# Designing a minibinder against a pseudouridine synthase

The target is a pseudouridine synthase from a Verrucomicrobiota bacterium.

Target sequence: MFNIGRLDAQTEGLLLLTSDGDLAQNLTHPRYRIEKEYGVTLDRPWDPELASKLLRGIFLDGERARIARLHSVSPVRLRVVLRQGINRQIRRMFEAVGYRVKDLIRVRIANLRLGDLPRGHWRPLTKRELESLYRRAPQ

Starting binder: SKYVEKQAKKFIEENAEYIEEKIESGKPWFFIMHVDKEINNDLDEFLKFINKFIEEIKKKLKKKKQ

This is the structural model for those sequences.
């Protein structure tokens, strides 16, 4: 059994479990830049003027860390998309601009969405979801 | 931990027939899970229990076939 997309410590959310190790490797390899989407809760209201700094990127351990897309859901809650798997990337990027992440939940990997699946629950993938994973565009 | 083992056992028990069918057919299986922070902080142990239970299912199926 293989997992796709290891979550950082103190993070909850969507984990993909599979018996297909080749797919797991493909979805986790940096060269494929698979999108992962997170709900982010901040310790204080977000300043939208700082978004451009996170979109352009910040250096973490000699690597440029970027947020691919970012939008507000409420004053302290953001939706954030990554195409990288840098250790503690979201937490470190927000710390660099003066914010602490209070809660972090992964809500999407590629076309797979957490939806209303309750914490500690699971479901099989649908046929459509499976087909979408195997049809990933060449990169 | 006791919590992680319990959750792994629950996962296997609820999905045993589906997993057995996939093992017998040689087809891959796929699940999404909403992991909580406790399981995520000890994910390697969770997966270790899952794999242990799957191997027990495989041994059971192989013995049944003989």

All structures here are computed rather than measured, so every effect on binding is a prediction.

## Candidate 1: F11Y + N40D

Per the model, F11Y + N40D probably lowers affinity for the target. In the binder's first helix, Y11 gains a hydrogen bond to the backbone of target G120 but gives up target L17. In the second helix, N40 bonds to the backbone of target L7, D8 and T11, whereas D40 only grazes that loop. Aspartate cannot donate hydrogen bonds as asparagine does, which may contribute. The starting design remains the reference.

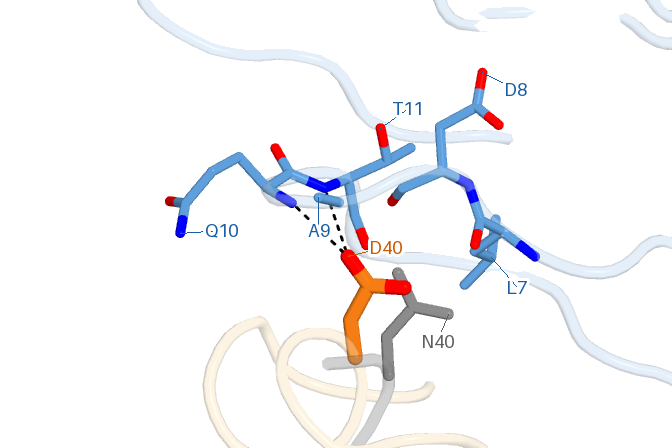
N40D beside target residues L7 to T11, with the old side chain gray, the new one orange and the target blue. Throughout, dashed lines are the polar contacts of just the one model drawn; the discussion ignores those that don't recur across predictions.

## Candidate 2: D36T + L47I

Our calculations indicate that D36T + L47I is roughly neutral toward complex formation. Binder loop residue 36 rests against target R119 whether charged or not. In the third helix, I47 loosens leucine's contact with target N3, at no evident cost. Neither mutation is kept.

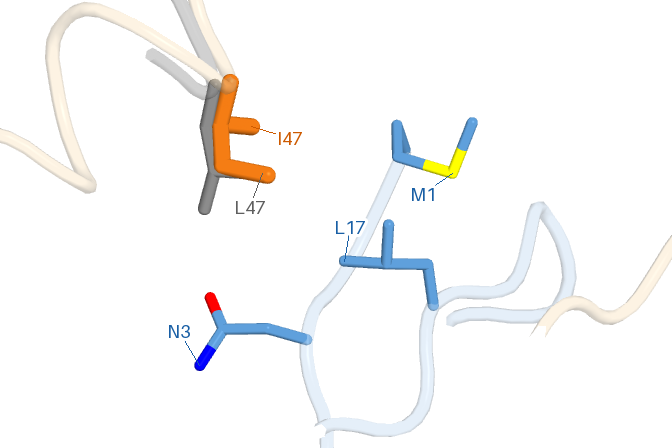
L47I with target M1, N3 and L17.

## Candidate 3: L43K + I50K

The L43K + I50K variant's predicted grip is far looser than the reference's. Both mutations put charge on the hydrophobic face of the binder's third helix. K43 loses leucine's contact with target L15, while K50 stays against target M1 and bonds to N3. Binder D44 also loses its salt bridge to target R6. Shedding water from a charged group is costly, a plausible reason for the decline. The reference stands.

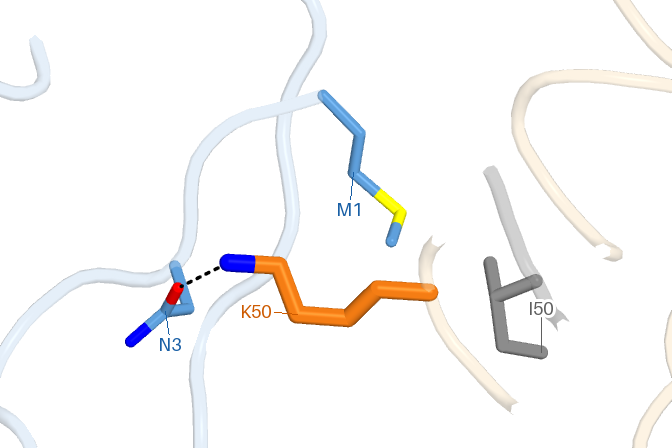
I50K with target M1 and N3, the old binder overlaid on the new pose.

## Candidate 4: M33W + H34L

With M33W + H34L, computed affinity falls. Both residues lie in the binder's strand and retain their backbone bonds to the target. W33 adds packing against target L15 and L17. L34 occupies histidine's site but cannot reproduce its side-chain bonds to target E12, L117 and R119. Binder V35 and D36 lose packing too, so the bulky tryptophan may disturb the local fit, though the two effects cannot be separated. Both are discarded.

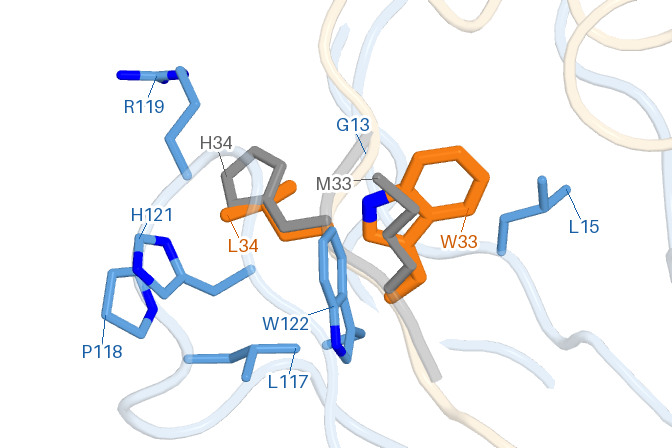
M33W + H34L with target G13, L15, L117, P118, R119, H121 and W122.

## Candidate 5: F30D + I32Q

The model suggests that F30D + I32Q weakens binding. On the binder's strand, D30 gains a hydrogen bond to target T18 but loses the ring's contacts with D20, L23 and Y134. Q32 reaches target L14 and L117 and bonds to the backbone of R113. The new bonds may not repay placing a charge and an amide among the target's leucines. The reference is unchanged.

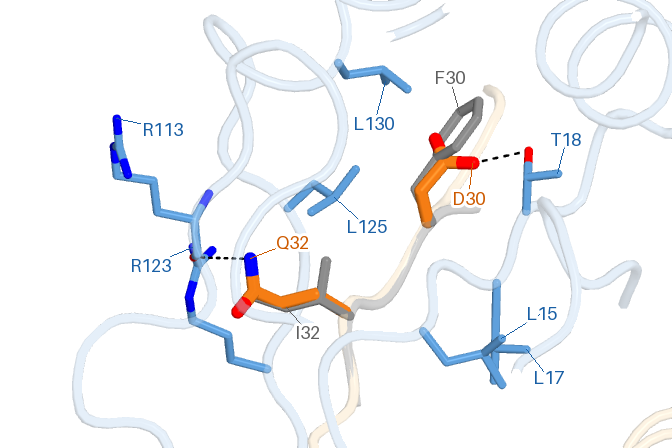
F30D + I32Q with target L15, L17, T18, R113, R123, L125 and L130.

## Candidate 6: W29Y + F30H

Our calculations indicate that W29Y + F30H favors complex formation. In the loop before the binder's strand, Y29 preserves tryptophan's packing on target M1 and S19. H30 bonds to target T18, as aspartate does, but also keeps a ring against L125, L130 and Y134. That combination may suit a site with both polar and oily walls, although either mutation could supply the gain. Both pass into the new reference.

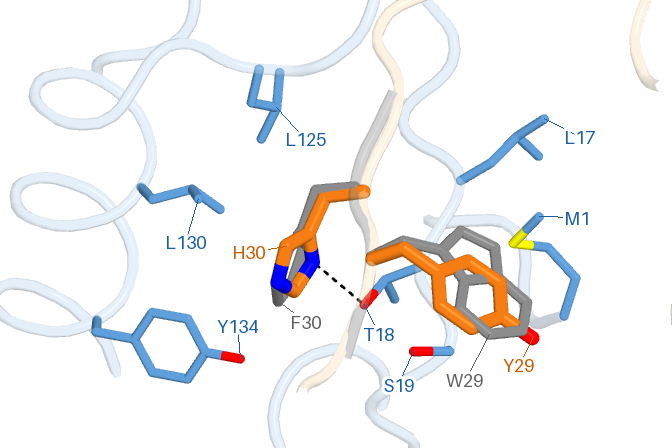
W29Y + F30H with target M1, L17, T18, S19, L125, L130 and Y134.

## Candidate 7: F11I + E14D

The F11I + E14D variant's modeled grip is about as tight as before. Both shorter side chains on the binder's first helix still touch target W122. However, I11 no longer reaches target L17, and D14 lacks glutamate's hydrogen bond to W122. Neither lost interaction appears essential. Candidate 6 remains the reference.

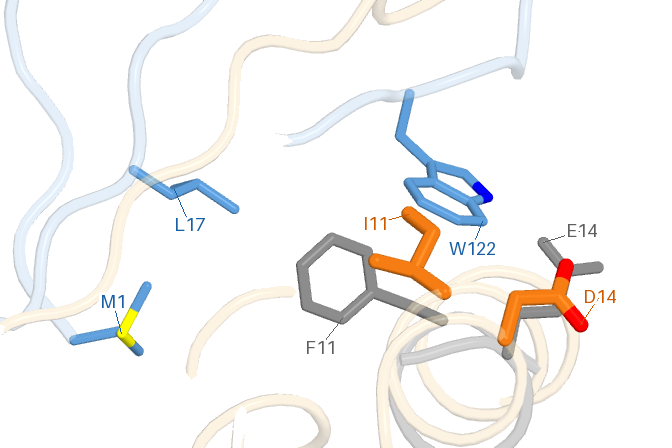
F11I + E14D with target M1, L17 and W122.

## Candidate 8: F11R + D36T

When F11R + D36T is introduced, predicted affinity rises. R11 leaves target L17, packs along H121 and W122, and bonds to the backbone of G120. Arginine suits such a site in principle, with a long stem for packing and a tip that donates hydrogen bonds. The first helix trades contacts through K10 and E14 for I12 against target W122 and N15 against target P124. T36 simply keeps its contact with target R119. The contact changes cluster around position 11, but neither mutation is tested alone, and the pair enters the reference together.

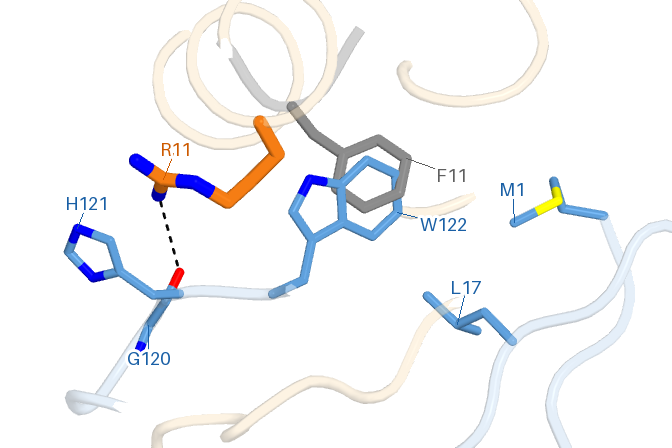
F11R with target M1, L17, G120, H121 and W122.

## Candidate 9: L47I + I57L

Per the model, L47I + I57L probably does not alter affinity. These third-helix mutations exchange one hydrophobic isomer for another. I47 meets target N3 and L17 as leucine now does, and position 57 has no lasting contact in either form. Neither is adopted.

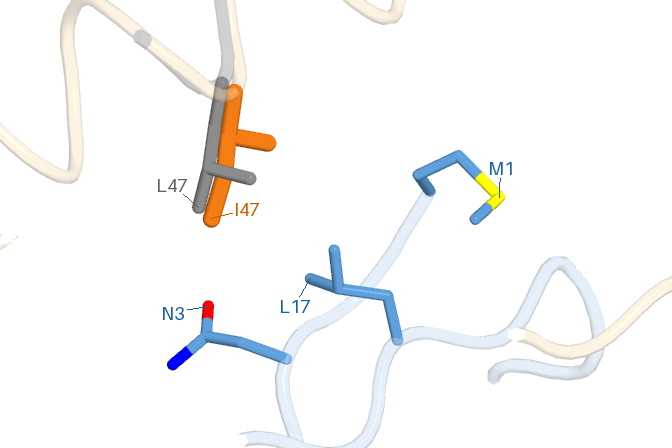
L47I with target M1, N3 and L17.

## Candidate 10: I12V + H34S

By our calculations, I12V + H34S is about neutral toward complex formation. The smaller V12 only brushes target W122. S34 loses histidine's side-chain bonds and most of its packing, retaining contact with target L117 and backbone bonds to G120 and H121. The strand's backbone pairing may therefore matter more here than its side chain, which cautions against blaming candidate 4 on lost histidine bonds. The reference stays.

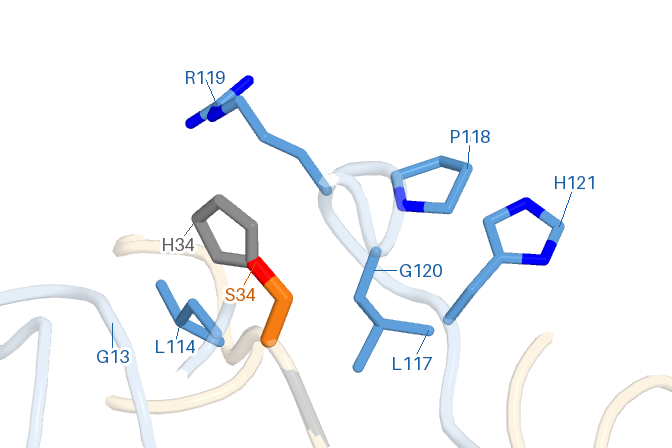
H34S with target G13, L114 and L117 to H121.

## Candidate 11: E14M + T36A

The E14M + T36A variant is predicted to hold the target more loosely. Binder E14 is already marginal to the interface, and M14 makes no steady contact. A36 still touches target R119. Elsewhere, binder R11, M33 and I50 lose packing on target H121, G120 and M1, respectively. The contacts at the mutated sites do not explain the decline. Both mutations are dropped.

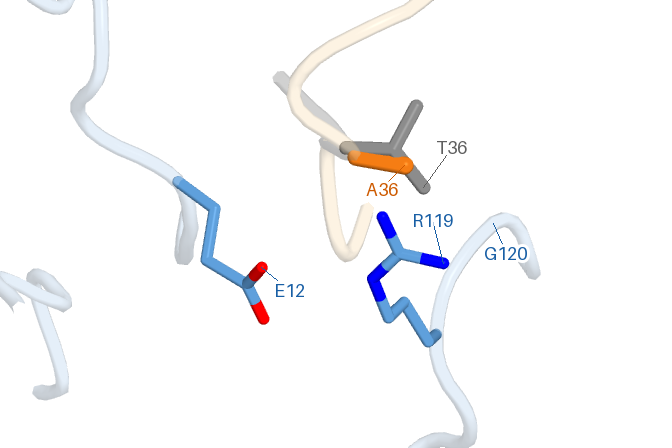
T36A with target E12, R119 and G120.

## Candidate 12: I50L + K64R

With I50L + K64R, expected affinity holds steady. In the binder's third helix, L50 keeps target W122 but releases M1, which binder N51 now packs against. Position 64 stays out of the interface. Position 50 thus seems to accept another hydrophobic shape. The reference is retained.

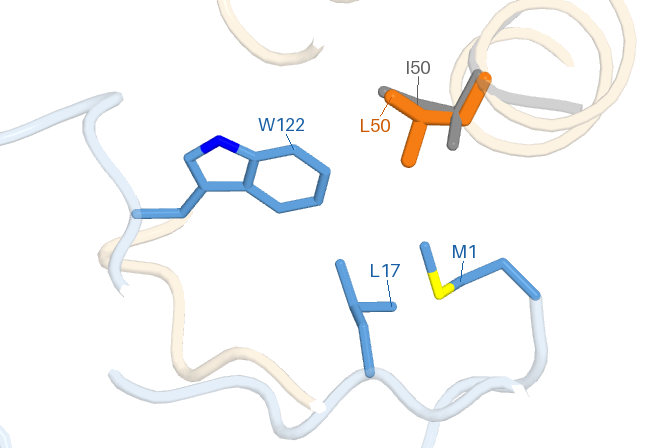
I50L with target M1, L17 and W122.

## Candidate 13: Q7L + V35A

According to the model, Q7L + V35A probably leaves affinity much the same. On the binder's first helix, L7 only skims target G120. Just past the strand, A35 keeps valine's backbone bond to target G13 and its packing on L15, so a methyl group seems sufficient. Binder N40 loses its bonds to target L7 and D8, while R11 and H30 gain bonds to target H121 and Y134. Neither mutation carries forward.

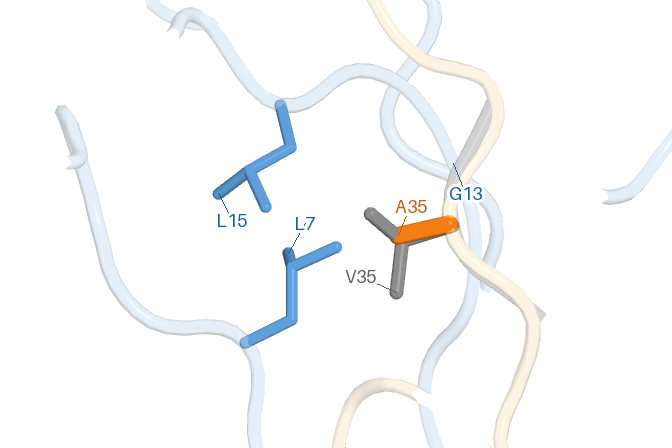
V35A with target L7, G13 and L15.

## Candidate 14: I32L + I50R

Our calculations indicate that I32L + I50R strongly disfavors complex formation. L32 keeps the strand's backbone pairing but trades packing on target L117 and R123 for L112. R50 bonds to the backbone of target M1 and loses W122. As in candidate 3, a positive charge at binder position 50 accompanies a large predicted loss, whereas leucine is tolerated. This suggests a need for a hydrophobic residue, though both charged variants carry a second mutation. The reference stands.

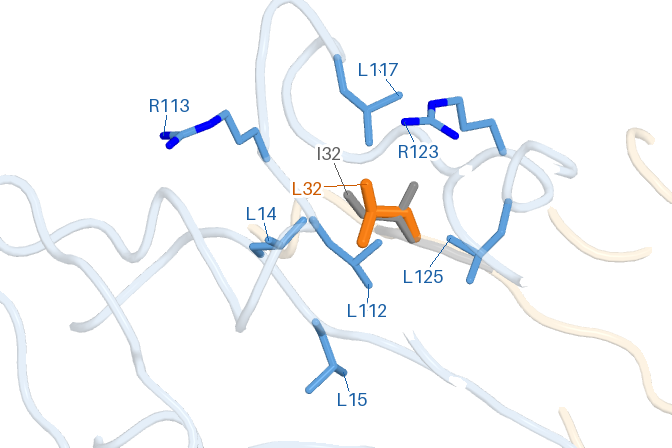
I32L with target L14, L15, L112, R113, L117, R123 and L125.

## Candidate 15: N15S + M33R

The N15S + M33R variant's computed grip is looser than before. On the binder's first helix, S15 exchanges contact with target P124 for a hydrogen bond to W122. R33 keeps its backbone bond to target L15 but loses packing on G120, and binder R11 loses its bond to that glycine. Crowding two arginines together could be responsible, though the serine may also contribute. Neither is kept.

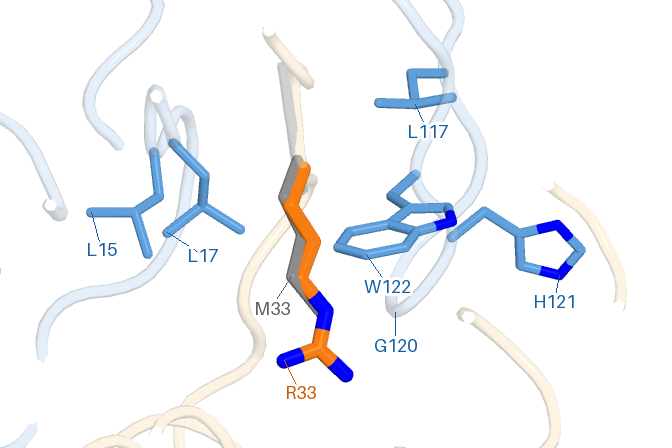
M33R with target L15, L17, L117, G120, H121 and W122.

## Candidate 16: N15L + N51L

With N15L + N51L, predicted affinity drops. L15 on the binder's first helix contacts target W122 instead of P124, while binder I12 loses W122 and F31 loses target R123 and P124. In the third helix, L51 packs on target M1 but cannot make asparagine's bond to its backbone. Added hydrophobic surface seems not to compensate for these losses. The reference is unchanged.

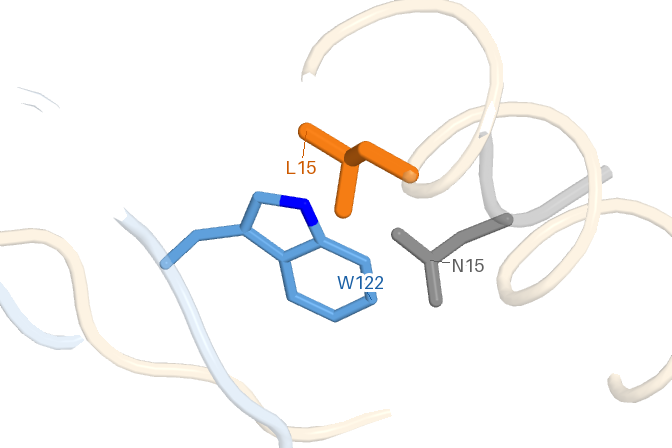
N15L with target W122, the old binder overlaid on the new pose.

## The final design

The best design is candidate 8, which carries F11R + W29Y + F30H + D36T. It is predicted to bind far better than the starting design, and its interface is modeled with confidence.

Final binder: SKYVEKQAKKRIEENAEYIEEKIESGKPYHFIMHVTKEINNDLDEFLKFINKFIEEIKKKLKKKKQ

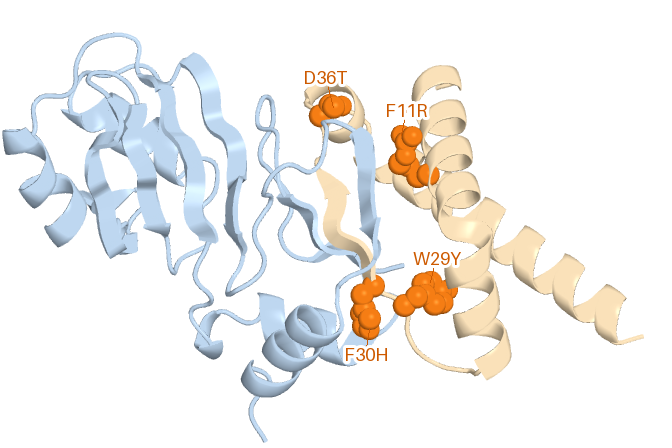
The final complex, with the target pale blue, the binder pale orange and the mutated side chains as orange spheres.

## What this target wants

The predictions favor a binder whose residues 29 to 35 form backbone hydrogen bonds with target G13, L15, L17 and S19 on one side, and G120, H121, R123 and L125 on the other. Along this stretch they favor tyrosine at 29 together with histidine at 30, whose ring packs while bonding to target T18. Phenylalanine at 31, isoleucine at 32 and methionine at 33 supply hydrophobic packing. Positions 34 and 35 tolerate smaller side chains.

In the binder's helices, the favored design sets arginine at 11, introduced with threonine at 36, against target G120 to W122. Hydrophobic residues at 43, 47 and 50 cover target L15, L17, M1 and W122. Asparagines at 40 and 51 bond to the target's backbone. Binder K37 and D44 form salt bridges with target D103 and R6, although neither is tested by mutation.

Because mutations come in pairs, the warnings are inferences. The predictions argue most strongly against positive charge on the third helix's hydrophobic face, especially at 50. They also discourage tryptophan or arginine at 33, aspartate at 30 with glutamine at 32, and replacing the asparagines at 15, 40 and 51. They favor new hydrogen bonds only where the surrounding packing largely survives.